The target is a Pvc16 N-terminal domain-containing protein from Cytophagales, and the sequence used here may be just one domain of it. The binding site is a helical surface near its N-terminus, together with neighboring loops.

Target sequence: MVHEAIEFLKTALNNYLLQKIPDSTVTAPRVDYPKIDTDPPVFNLRTVNLMLINLEEERVLRPADPYAQVSSDGTHGSVSPPLSVILTLLFSAKFTDYQAALKHLSYTMQFFQSNHLFTPEDFPGMPDGIDKLTVEFQSLNNAQKNEIWSSLKVAYLPSVVYKLRMLVYQEDSTSSDTLVTQTSNQNTLLR

The binder is a 126-residue nanobody with three binding loops, CDR1 to CDR3, numbered sequentially along the chain.

Starting sequence: QVQLVESGGGSVQAGGSLRLSCAASGNTLFIYAMGWFRQAPGKEREGVAALKASDGKTYYADSVKGRFTVSLDNAKNTVYLQMNSLKPEDTALYYCAAVQKYPKDGYLDPEKYNYWGQGTQVTVSA

This is the structural model for those sequences.
Amino acid sequence: MVHEAIEFLKTALNNYLLQKIPDSTVTAPRVDYPKIDTDPPVFNLRTVNLMLINLEEERVLRPADPYAQVSSDGTHGSVSPPLSVILTLLFSAKFTDYQAALKHLSYTMQFFQSNHLFTPEDFPGMPDGIDKLTVEFQSLNNAQKNEIWSSLKVAYLPSVVYKLRMLVYQEDSTSSDTLVTQTSNQNTLLR
Amino acid sequence: QVQLVESGGGSVQAGGSLRLSCAASGNTLFIYAMGWFRQAPGKEREGVAALKASDGKTYYADSVKGRFTVSLDNAKNTVYLQMNSLKPEDTALYYCAAVQKYPKDGYLDPEKYNYWGQGTQVTVSA
């Protein structure tokens, strides 16, 4: 789910930037992941580099009443509570021309201003098992920026940060096995 | 939704060349890949060539590798199939297709694609 959600947004933003800032010389991606096979990682030139810098679980509030699940027909095919996963995404523009870097960030911000709520009904290309994606600009103070760039050990690049909130629909309720076995091992992840 | 319109089909003698075009319109920002498929009479539809939108990586059927080239014009949202050294066995109805869902490794698998053009006929005479 995580890698597919990030790839979904990367593809869309890449297509947007290629359309808004055409370059007849380029078949290479305009949005891409940094190379992480070195320490520190290597950011791609002429690219908006996309990096996952944090992942958090957020529980969606629901009544935890197991007796509300019992049906009159005795079946226990319940759906697990929805899981909200928050992905903090860093978009870093690395260009030799600083104005080109800022231009790419400006269009990145415009893209997410217009494209910040995704559902499978409206976007059939969304990954399976995701009910909703929302994308929100994350304002960072100087301390937070320093923490990010210090941990990367890479020279500062012009960048923006977005939080991607992913509401996951769990489709494991059709198992003929006991619901207890599945929930007892998974409860620490769903809490 | 995505609409796909093919053009550039026709008749050519063996050894000749044709260039197919497929213009995409509608919600094109979320296209993950585009591909060319073909169906000869009495045969099943088969993958010919595909292009991944995010990085421009191309995929070819072994039967066309080295003869066909797929490319994308981002400004026009148009994918092309340059077909060189055409053979009579290349005679088929050629379709453009697009997918908005991550196809993993099935870039030449027609069942991975959910948007299709109407097709353009290519006929190669001996």

All structures and binding changes here are computational predictions, not experimental observations. Each variant makes two substitutions in the binder and is compared with the baseline, the best design so far.

## Variant 1

In CDR1, Thr28 grazes target Asn15 and Gln19, and Tyr32 packs on target Glu7 and Thr11. What do Thr28 to Gly and Tyr32 to Phe do?

Result: The predicted effect is strongly negative, and no reliable pose emerges. Glycine may loosen the loop, or the tyrosine hydroxyl may matter.

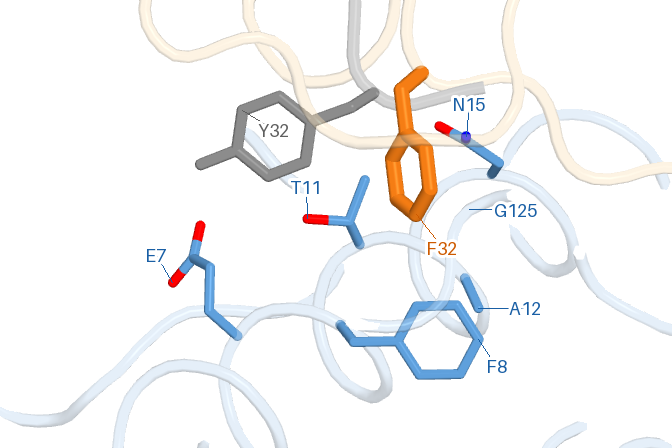
Tyr32 to Phe near target Glu7 and Thr11, with the old side chain gray, the new one orange and target residues blue. Only one of the repeated predictions is pictured each time, with dashes for its possible hydrogen bonds; the text counts only contacts that most of the models share.

## Variant 2

Tyr32 lies against target Glu7 and Thr11, and CDR2's Asp55 against target Pro29. How do Tyr32 to Pro and Asp55 to Leu fare?

Result: Their predicted effect is strongly negative, leaving the pose uncertain. Proline lacks the aromatic ring and constrains the backbone, which could distort CDR1.

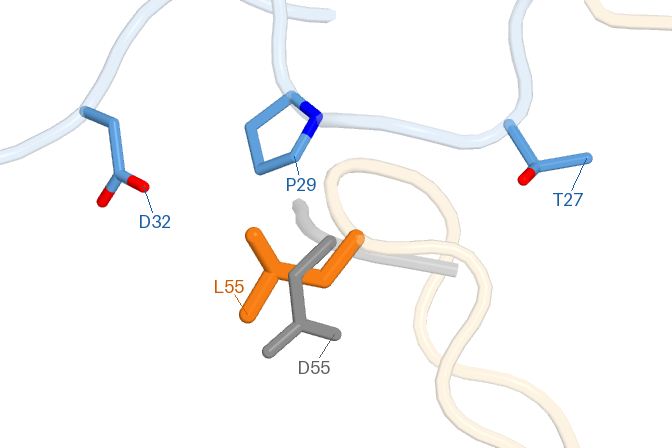
Asp55 to Leu near target Thr27 and Pro29, overlaid on the earlier design's pose.

## Variant 3

CDR1's Leu29 packs on target Asn15 and Tyr16, with a backbone hydrogen bond to Asn15. CDR3's Gln100 skims target Pro124 and Gly125. What follows from Leu29 to Asp and Gln100 to Phe?

Result: The predicted effect is negative, with no dependable pose. A charged aspartate probably replaces leucine's nonpolar packing poorly.

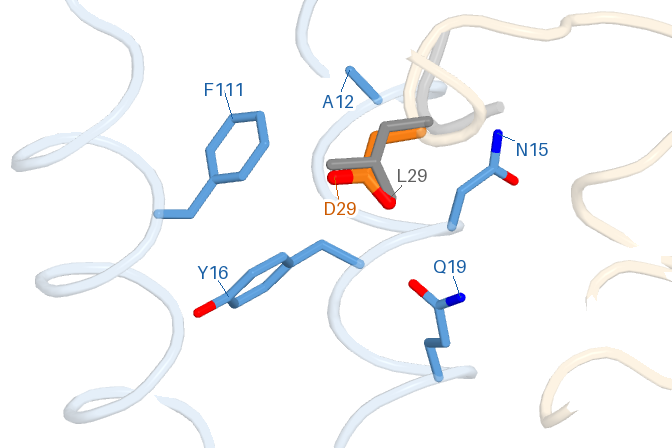
Leu29 to Asp beside target Asn15 and Tyr16.

## Variant 4

CDR1's Phe30 sits among target Phe8, Ala12, Phe118 and Phe123, while CDR2's Ser54 makes a backbone hydrogen bond with target Asn14. What about Phe30 to Ile and Ser54 to Arg?

Result: No trustworthy pose is found, and the predicted effect is strongly negative. Isoleucine may underfill the aromatic pocket, and arginine may crowd the helix.

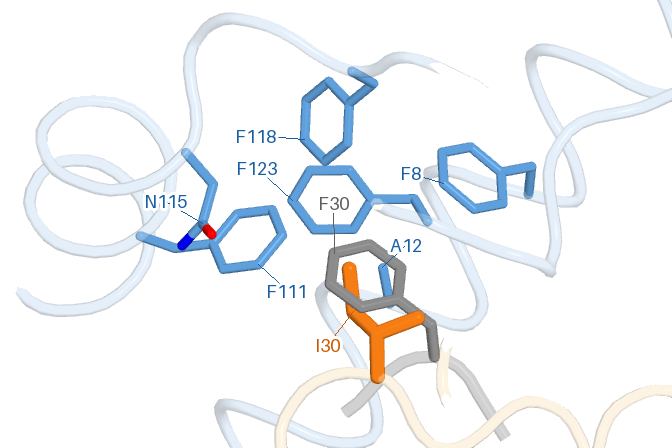
Phe30 to Ile among target Phe8, Phe118 and Phe123.

## Variant 5

Phe30 occupies that aromatic pocket, and CDR2's Gly56 hardly reaches target Thr27. What happens with Phe30 to Trp and Gly56 to Arg?

Result: The predicted effect is positive, and this becomes the baseline. Trp30 keeps the old contacts and adds target Phe111 and Asn115, suggesting that its larger ring fills the pocket better. Arg56 hydrogen-bonds to the backbone of target Val26, so either substitution could contribute.

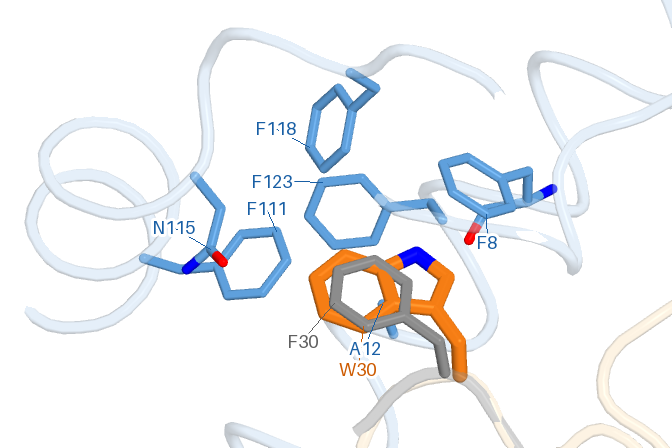
Phe30 to Trp among target Phe8, Phe111, Asn115, Phe118 and Phe123.

## Variant 6

Leu29 and Ile31 in CDR1 both make backbone hydrogen bonds to target Asn15, and Leu29 also packs on it and Tyr16. How does the binder respond to Leu29 to Asp and Ile31 to Gly?

Result: A strongly negative effect is predicted, without a settled pose. Aspartate again removes nonpolar packing, and a flexible glycine may unsettle the bonding backbone.

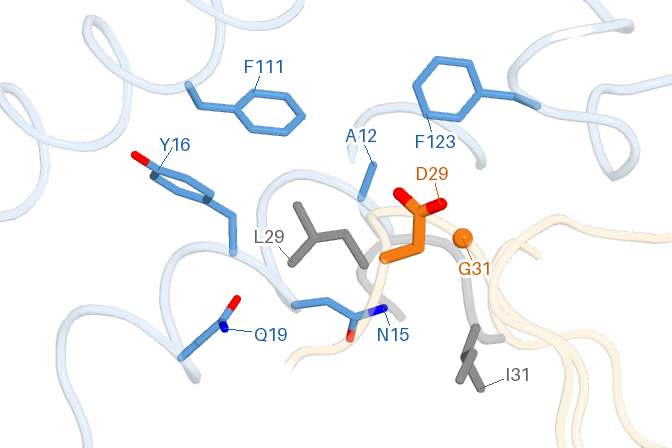
Leu29 to Asp and Ile31 to Gly near target Asn15 and Tyr16.

## Variant 7

Leu29 rests on target Asn15 and Tyr16. Tyr32 now packs on target Glu7, Phe8 and Thr11 and hydrogen-bonds to Phe8's backbone. What do Leu29 to Ile and Tyr32 to Asp bring?

Result: The predicted effect is strongly negative, and the pose is unresolved. Aspartate is the likelier cause, since it replaces a ring with negative charge near target Glu7.

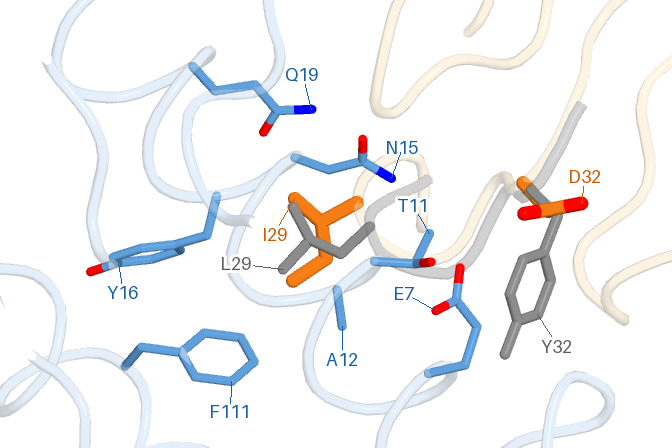
Leu29 to Ile and Tyr32 to Asp near target Glu7, Thr11 and Tyr16.

## Variant 8

Leu29 contacts target Asn15 and Tyr16, and Ser54 has its backbone bond with target Asn14. Where do Leu29 to Arg and Ser54 to Leu lead?

Result: The model finds no reliable pose and predicts a strongly negative effect. Charge may be unwelcome at position 29, and bulk at 54.

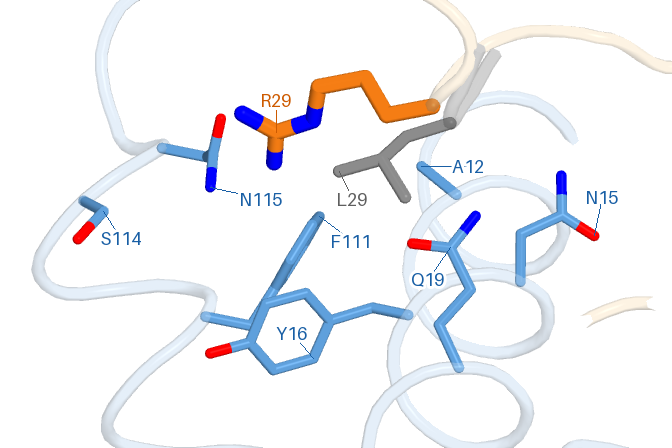
Leu29 to Arg near target Asn15 and Tyr16, overlaid on the earlier design's pose.

## Variant 9

Leu29 packs on target Asn15 and Tyr16, whereas CDR3's Asn114 has no stable target contact. What comes of Leu29 to Ile and Asn114 to Thr?

Result: This pair has a positive predicted effect and is carried forward. Ile29 keeps leucine's contacts, Thr114 makes no lasting ones, and Ser54 gains packing on target Thr11. The contacts do not show which substitution helps, but isoleucine's acceptance here points further to Asp32 as variant 7's problem.

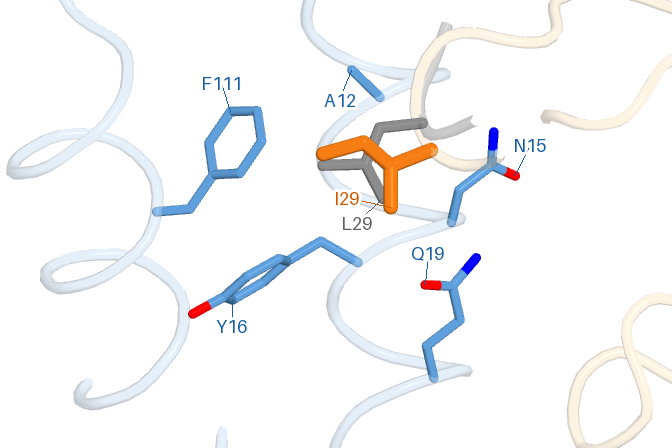
Leu29 to Ile beside target Asn15 and Tyr16.

## Variant 10

In the new baseline, Thr28 hydrogen-bonds to target Gln19, while Ser54 hydrogen-bonds to target Glu7 and Lys10 and packs on Thr11. What do Thr28 to Phe and Ser54 to Asp change?

Result: The predicted effect is strongly negative. Phe28 loses the hydrogen bond. Asp54 forms a salt bridge with target Lys10 and contacts Asn14, but sits near the like-charged Glu7. Repulsion may explain why binder Tyr32 and Lys52 lose hold of Glu7; Tyr102 also leaves target Glu4.

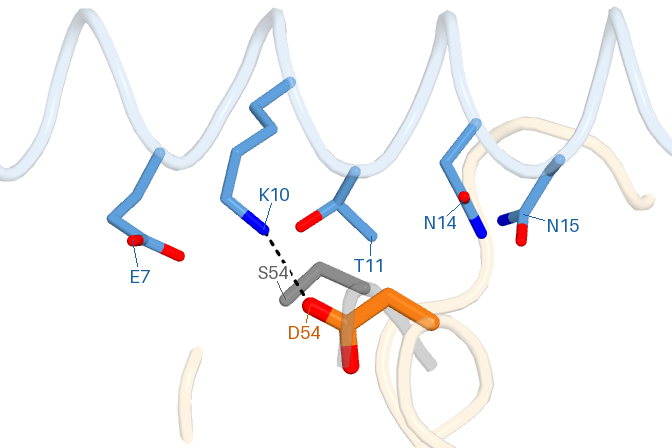
Ser54 to Asp near target Glu7, Lys10 and Asn14.

## Variant 11

Ile29 packs on target Asn15 and Tyr16, and Arg56 now lies on target Thr27. How do Ile29 to Phe and Arg56 to Lys compare?

Result: Their predicted effect is strongly negative. Phe29 keeps the backbone bond but packs on target Tyr16 and Gln19, and Lys56 only brushes target Val26. Binder Lys52 and Ser54 lose their bonds to target Glu7, suggesting that CDR2 shifts.

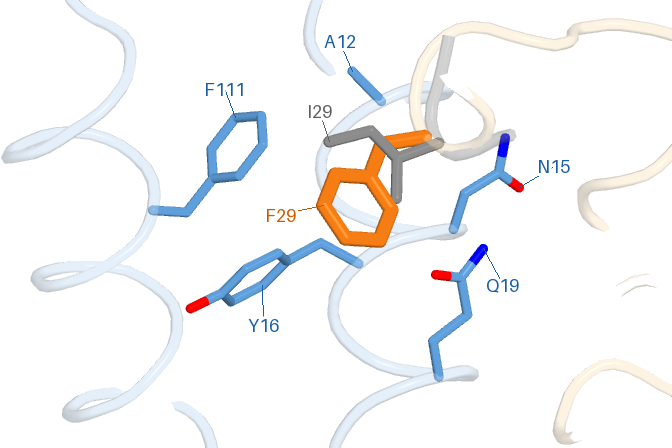
Ile29 to Phe near target Asn15, Tyr16 and Gln19.

## Variant 12

Ile31 bonds through its backbone to target Asn15, and Ser54 contacts target Glu7, Lys10 and Thr11. What is the effect of Ile31 to Gln and Ser54 to His?

Result: It is predicted to be strongly negative, with no convincing pose. Histidine may be too large for serine's place against the helix, though glutamine could also contribute.

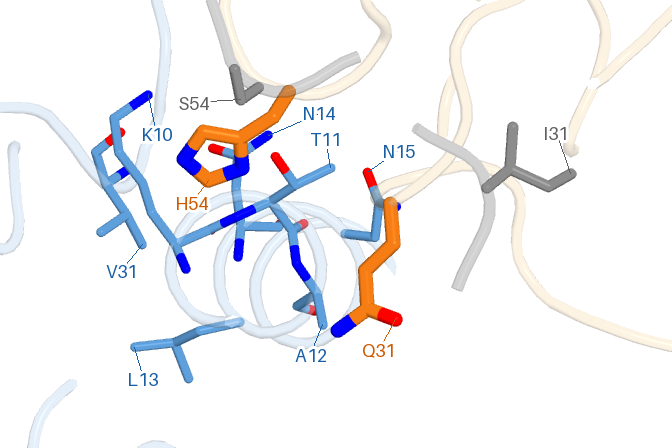
Ser54 to His and Ile31 to Gln near target Lys10, Thr11 and Asn15, overlaid on the earlier design's pose.

## Variant 13

Ile29 sits on target Asn15 and Tyr16, and Gln100 grazes target Pro124 and Gly125. What happens with Ile29 to Asp and Gln100 to Glu?

Result: The pose becomes uncertain and the predicted effect is strongly negative. Asp29 has now lost ground with three different partners, which suggests that this position needs a nonpolar side chain.

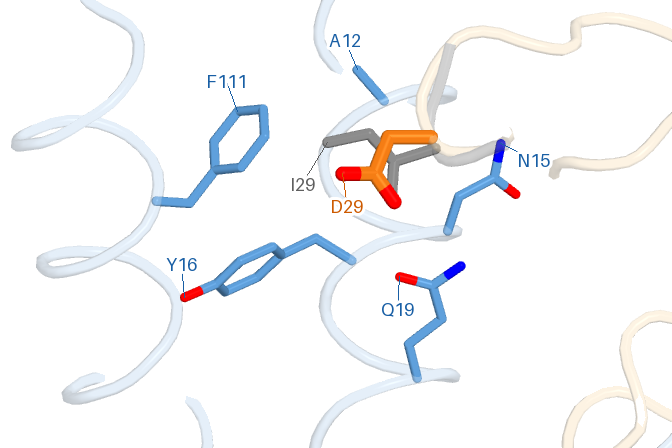
Ile29 to Asp beside target Asn15 and Tyr16.

## Variant 14

In CDR2, Lys52 forms a salt bridge with target Glu7, and Asp55 just reaches target Pro29. What do Lys52 to Arg and Asp55 to Gly do?

Result: A strongly negative effect is predicted, and no firm pose emerges. Arginine keeps the charge, so its shape, or glycine's flexibility, may be responsible.

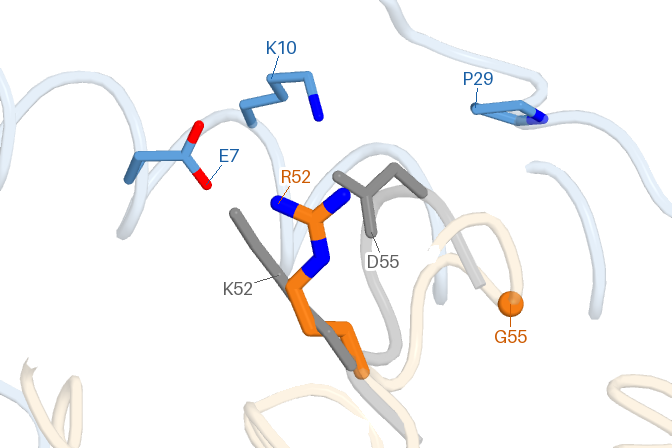
Lys52 to Arg and Asp55 to Gly near target Glu7 and Pro29, overlaid on the earlier design's pose.

## Variant 15

Trp30 fills the target's aromatic pocket, and CDR3's Tyr102 packs on target Glu4. How do Trp30 to Asp and Tyr102 to His fare?

Result: The predicted effect is strongly negative. Of the pocket residues, Asp30 touches only Phe123, and it hydrogen-bonds to the backbone of target Gly125. His102 has no stable contact, and binder Tyr32 and Ser54 lose target Glu7. Vacating the hydrophobic pocket probably costs more than the new contacts repay.

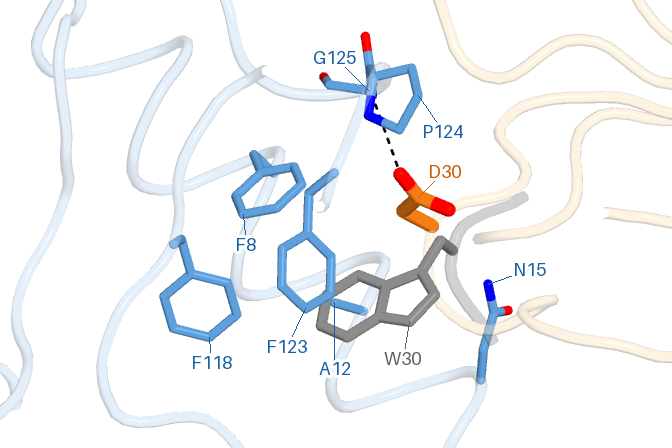
Trp30 to Asp near target Phe8, Phe123 and Gly125.

## Variant 16

Ile31 makes its backbone bond to target Asn15, and Arg56 packs on target Thr27. What follows from Ile31 to Val and Arg56 to Glu?

Result: For this pair, the predicted effect is strongly negative. Val31 retains the bond, while Glu56 scarcely meets target Ala28. Lost packing on that target loop is the more visible explanation.

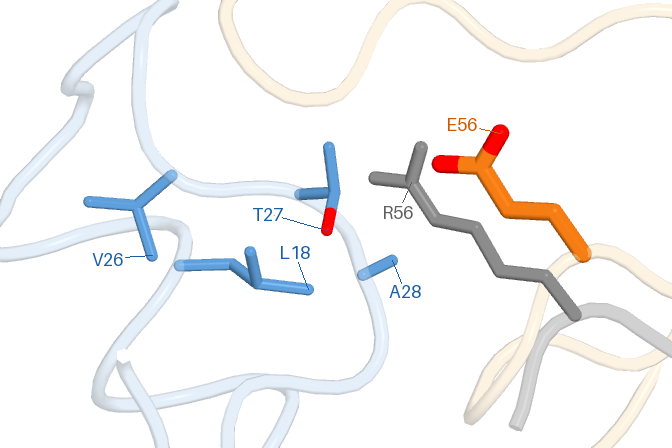
Arg56 to Glu near target Val26, Thr27 and Ala28.

## Variant 17

CDR2's Ala53 lightly touches target Thr11, Asn14 and Asn15, and CDR3's Pro103 has no persistent target contact. What about Ala53 to Tyr and Pro103 to Leu?

Result: The predicted effect is positive, giving a new baseline. Tyr53 makes a backbone hydrogen bond with target Asn14, while Leu103 still has no stable contact. Ser54 gains a backbone bond with target Lys10, Arg56 packs on target Ala28, and Tyr102 reaches target Glu7. Both loops may be better seated, though neither substitution is tested alone.

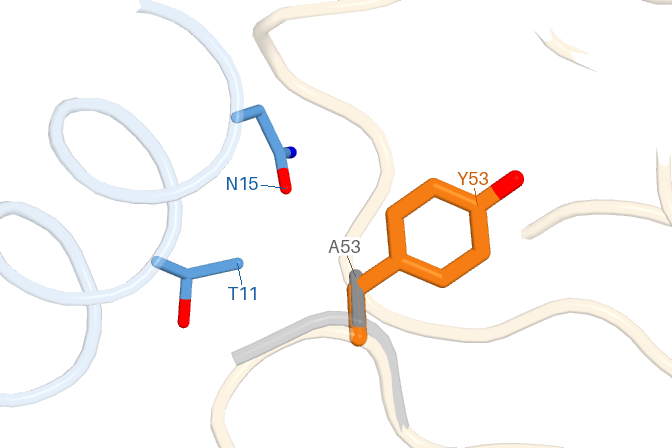
Ala53 to Tyr beside target Thr11 and Asn15.

## Variant 18

Tyr53 has its backbone bond with target Asn14, and Arg56 packs along target Val26, Thr27 and Ala28. What do Tyr53 to Arg and Arg56 to Lys bring?

Result: Their predicted effect is strongly negative. Arg53 trades the bond for packing on target Asn15, Lys56 only skims the loop, and Ser54 loses contacts with target Glu7, Lys10 and Thr11. As in variant 11, lysine may lack the broad guanidinium surface that arginine offers.

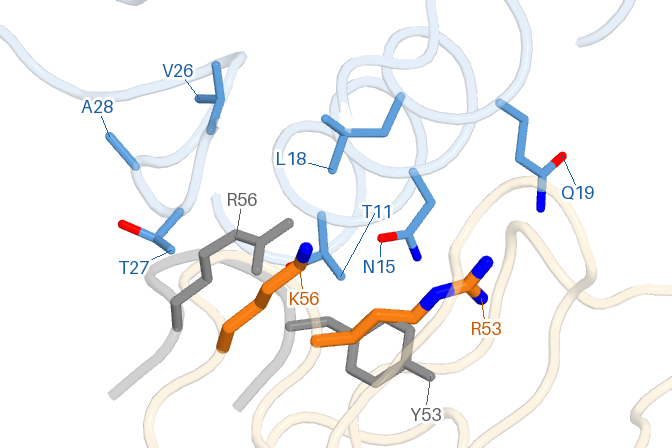
Arg56 to Lys and Tyr53 to Arg near target Asn15, Val26 and Thr27.

## The best design

Variant 17 is best overall, with a confidently modelled interface and a strongly positive predicted effect relative to the start. It carries Leu29 to Ile, Phe30 to Trp, Ala53 to Tyr, Gly56 to Arg, Pro103 to Leu and Asn114 to Thr.

Final sequence: QVQLVESGGGSVQAGGSLRLSCAASGNTIWIYAMGWFRQAPGKEREGVAALKYSDRKTYYADSVKGRFTVSLDNAKNTVYLQMNSLKPEDTALYYCAAVQKYLKDGYLDPEKYTYWGQGTQVTVSA

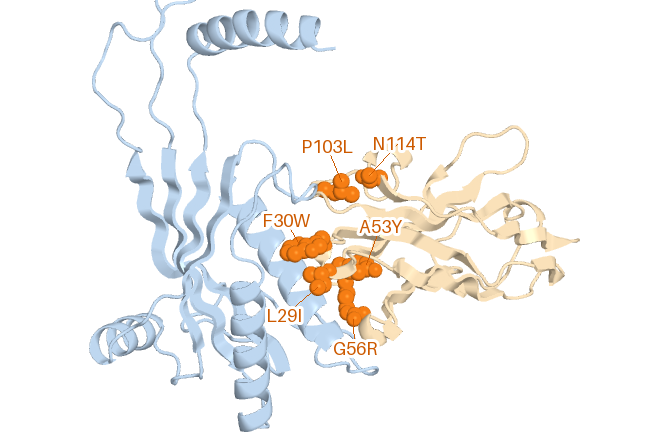
The final complex, with the target pale blue, the binder pale orange and side chains that differ from the start as orange spheres.

## What this target wants

Since all substitutions come in pairs, individual preferences are inferred. In CDR1, the predictions favor a large aromatic at position 30, with tryptophan filling the pocket around target Phe8, Phe111, Phe118 and Phe123. They also favor a branched aliphatic residue at 29 against target Tyr16, backbone bonds from 29 and 31 to target Asn15, and tyrosine at 32 over target Glu7 and Thr11.

In CDR2, they favor Lys52 paired with target Glu7, Tyr53 beside target Asn14, a small, neutral serine at 54, and Arg56 along target Val26 to Ala28. Around the edges, binder Thr28 and framework Asn77 bond to target Gln19, framework Asn74 packs on target Leu18, Lys101 pairs with target Asp128, and Tyr102 rests on target Glu4 and Glu7.

The predictions argue against charge at binder positions 29 and 30, acidic residues at 32 and 54 near target Glu7, bulk at 54, and lysine or glutamate in place of Arg56.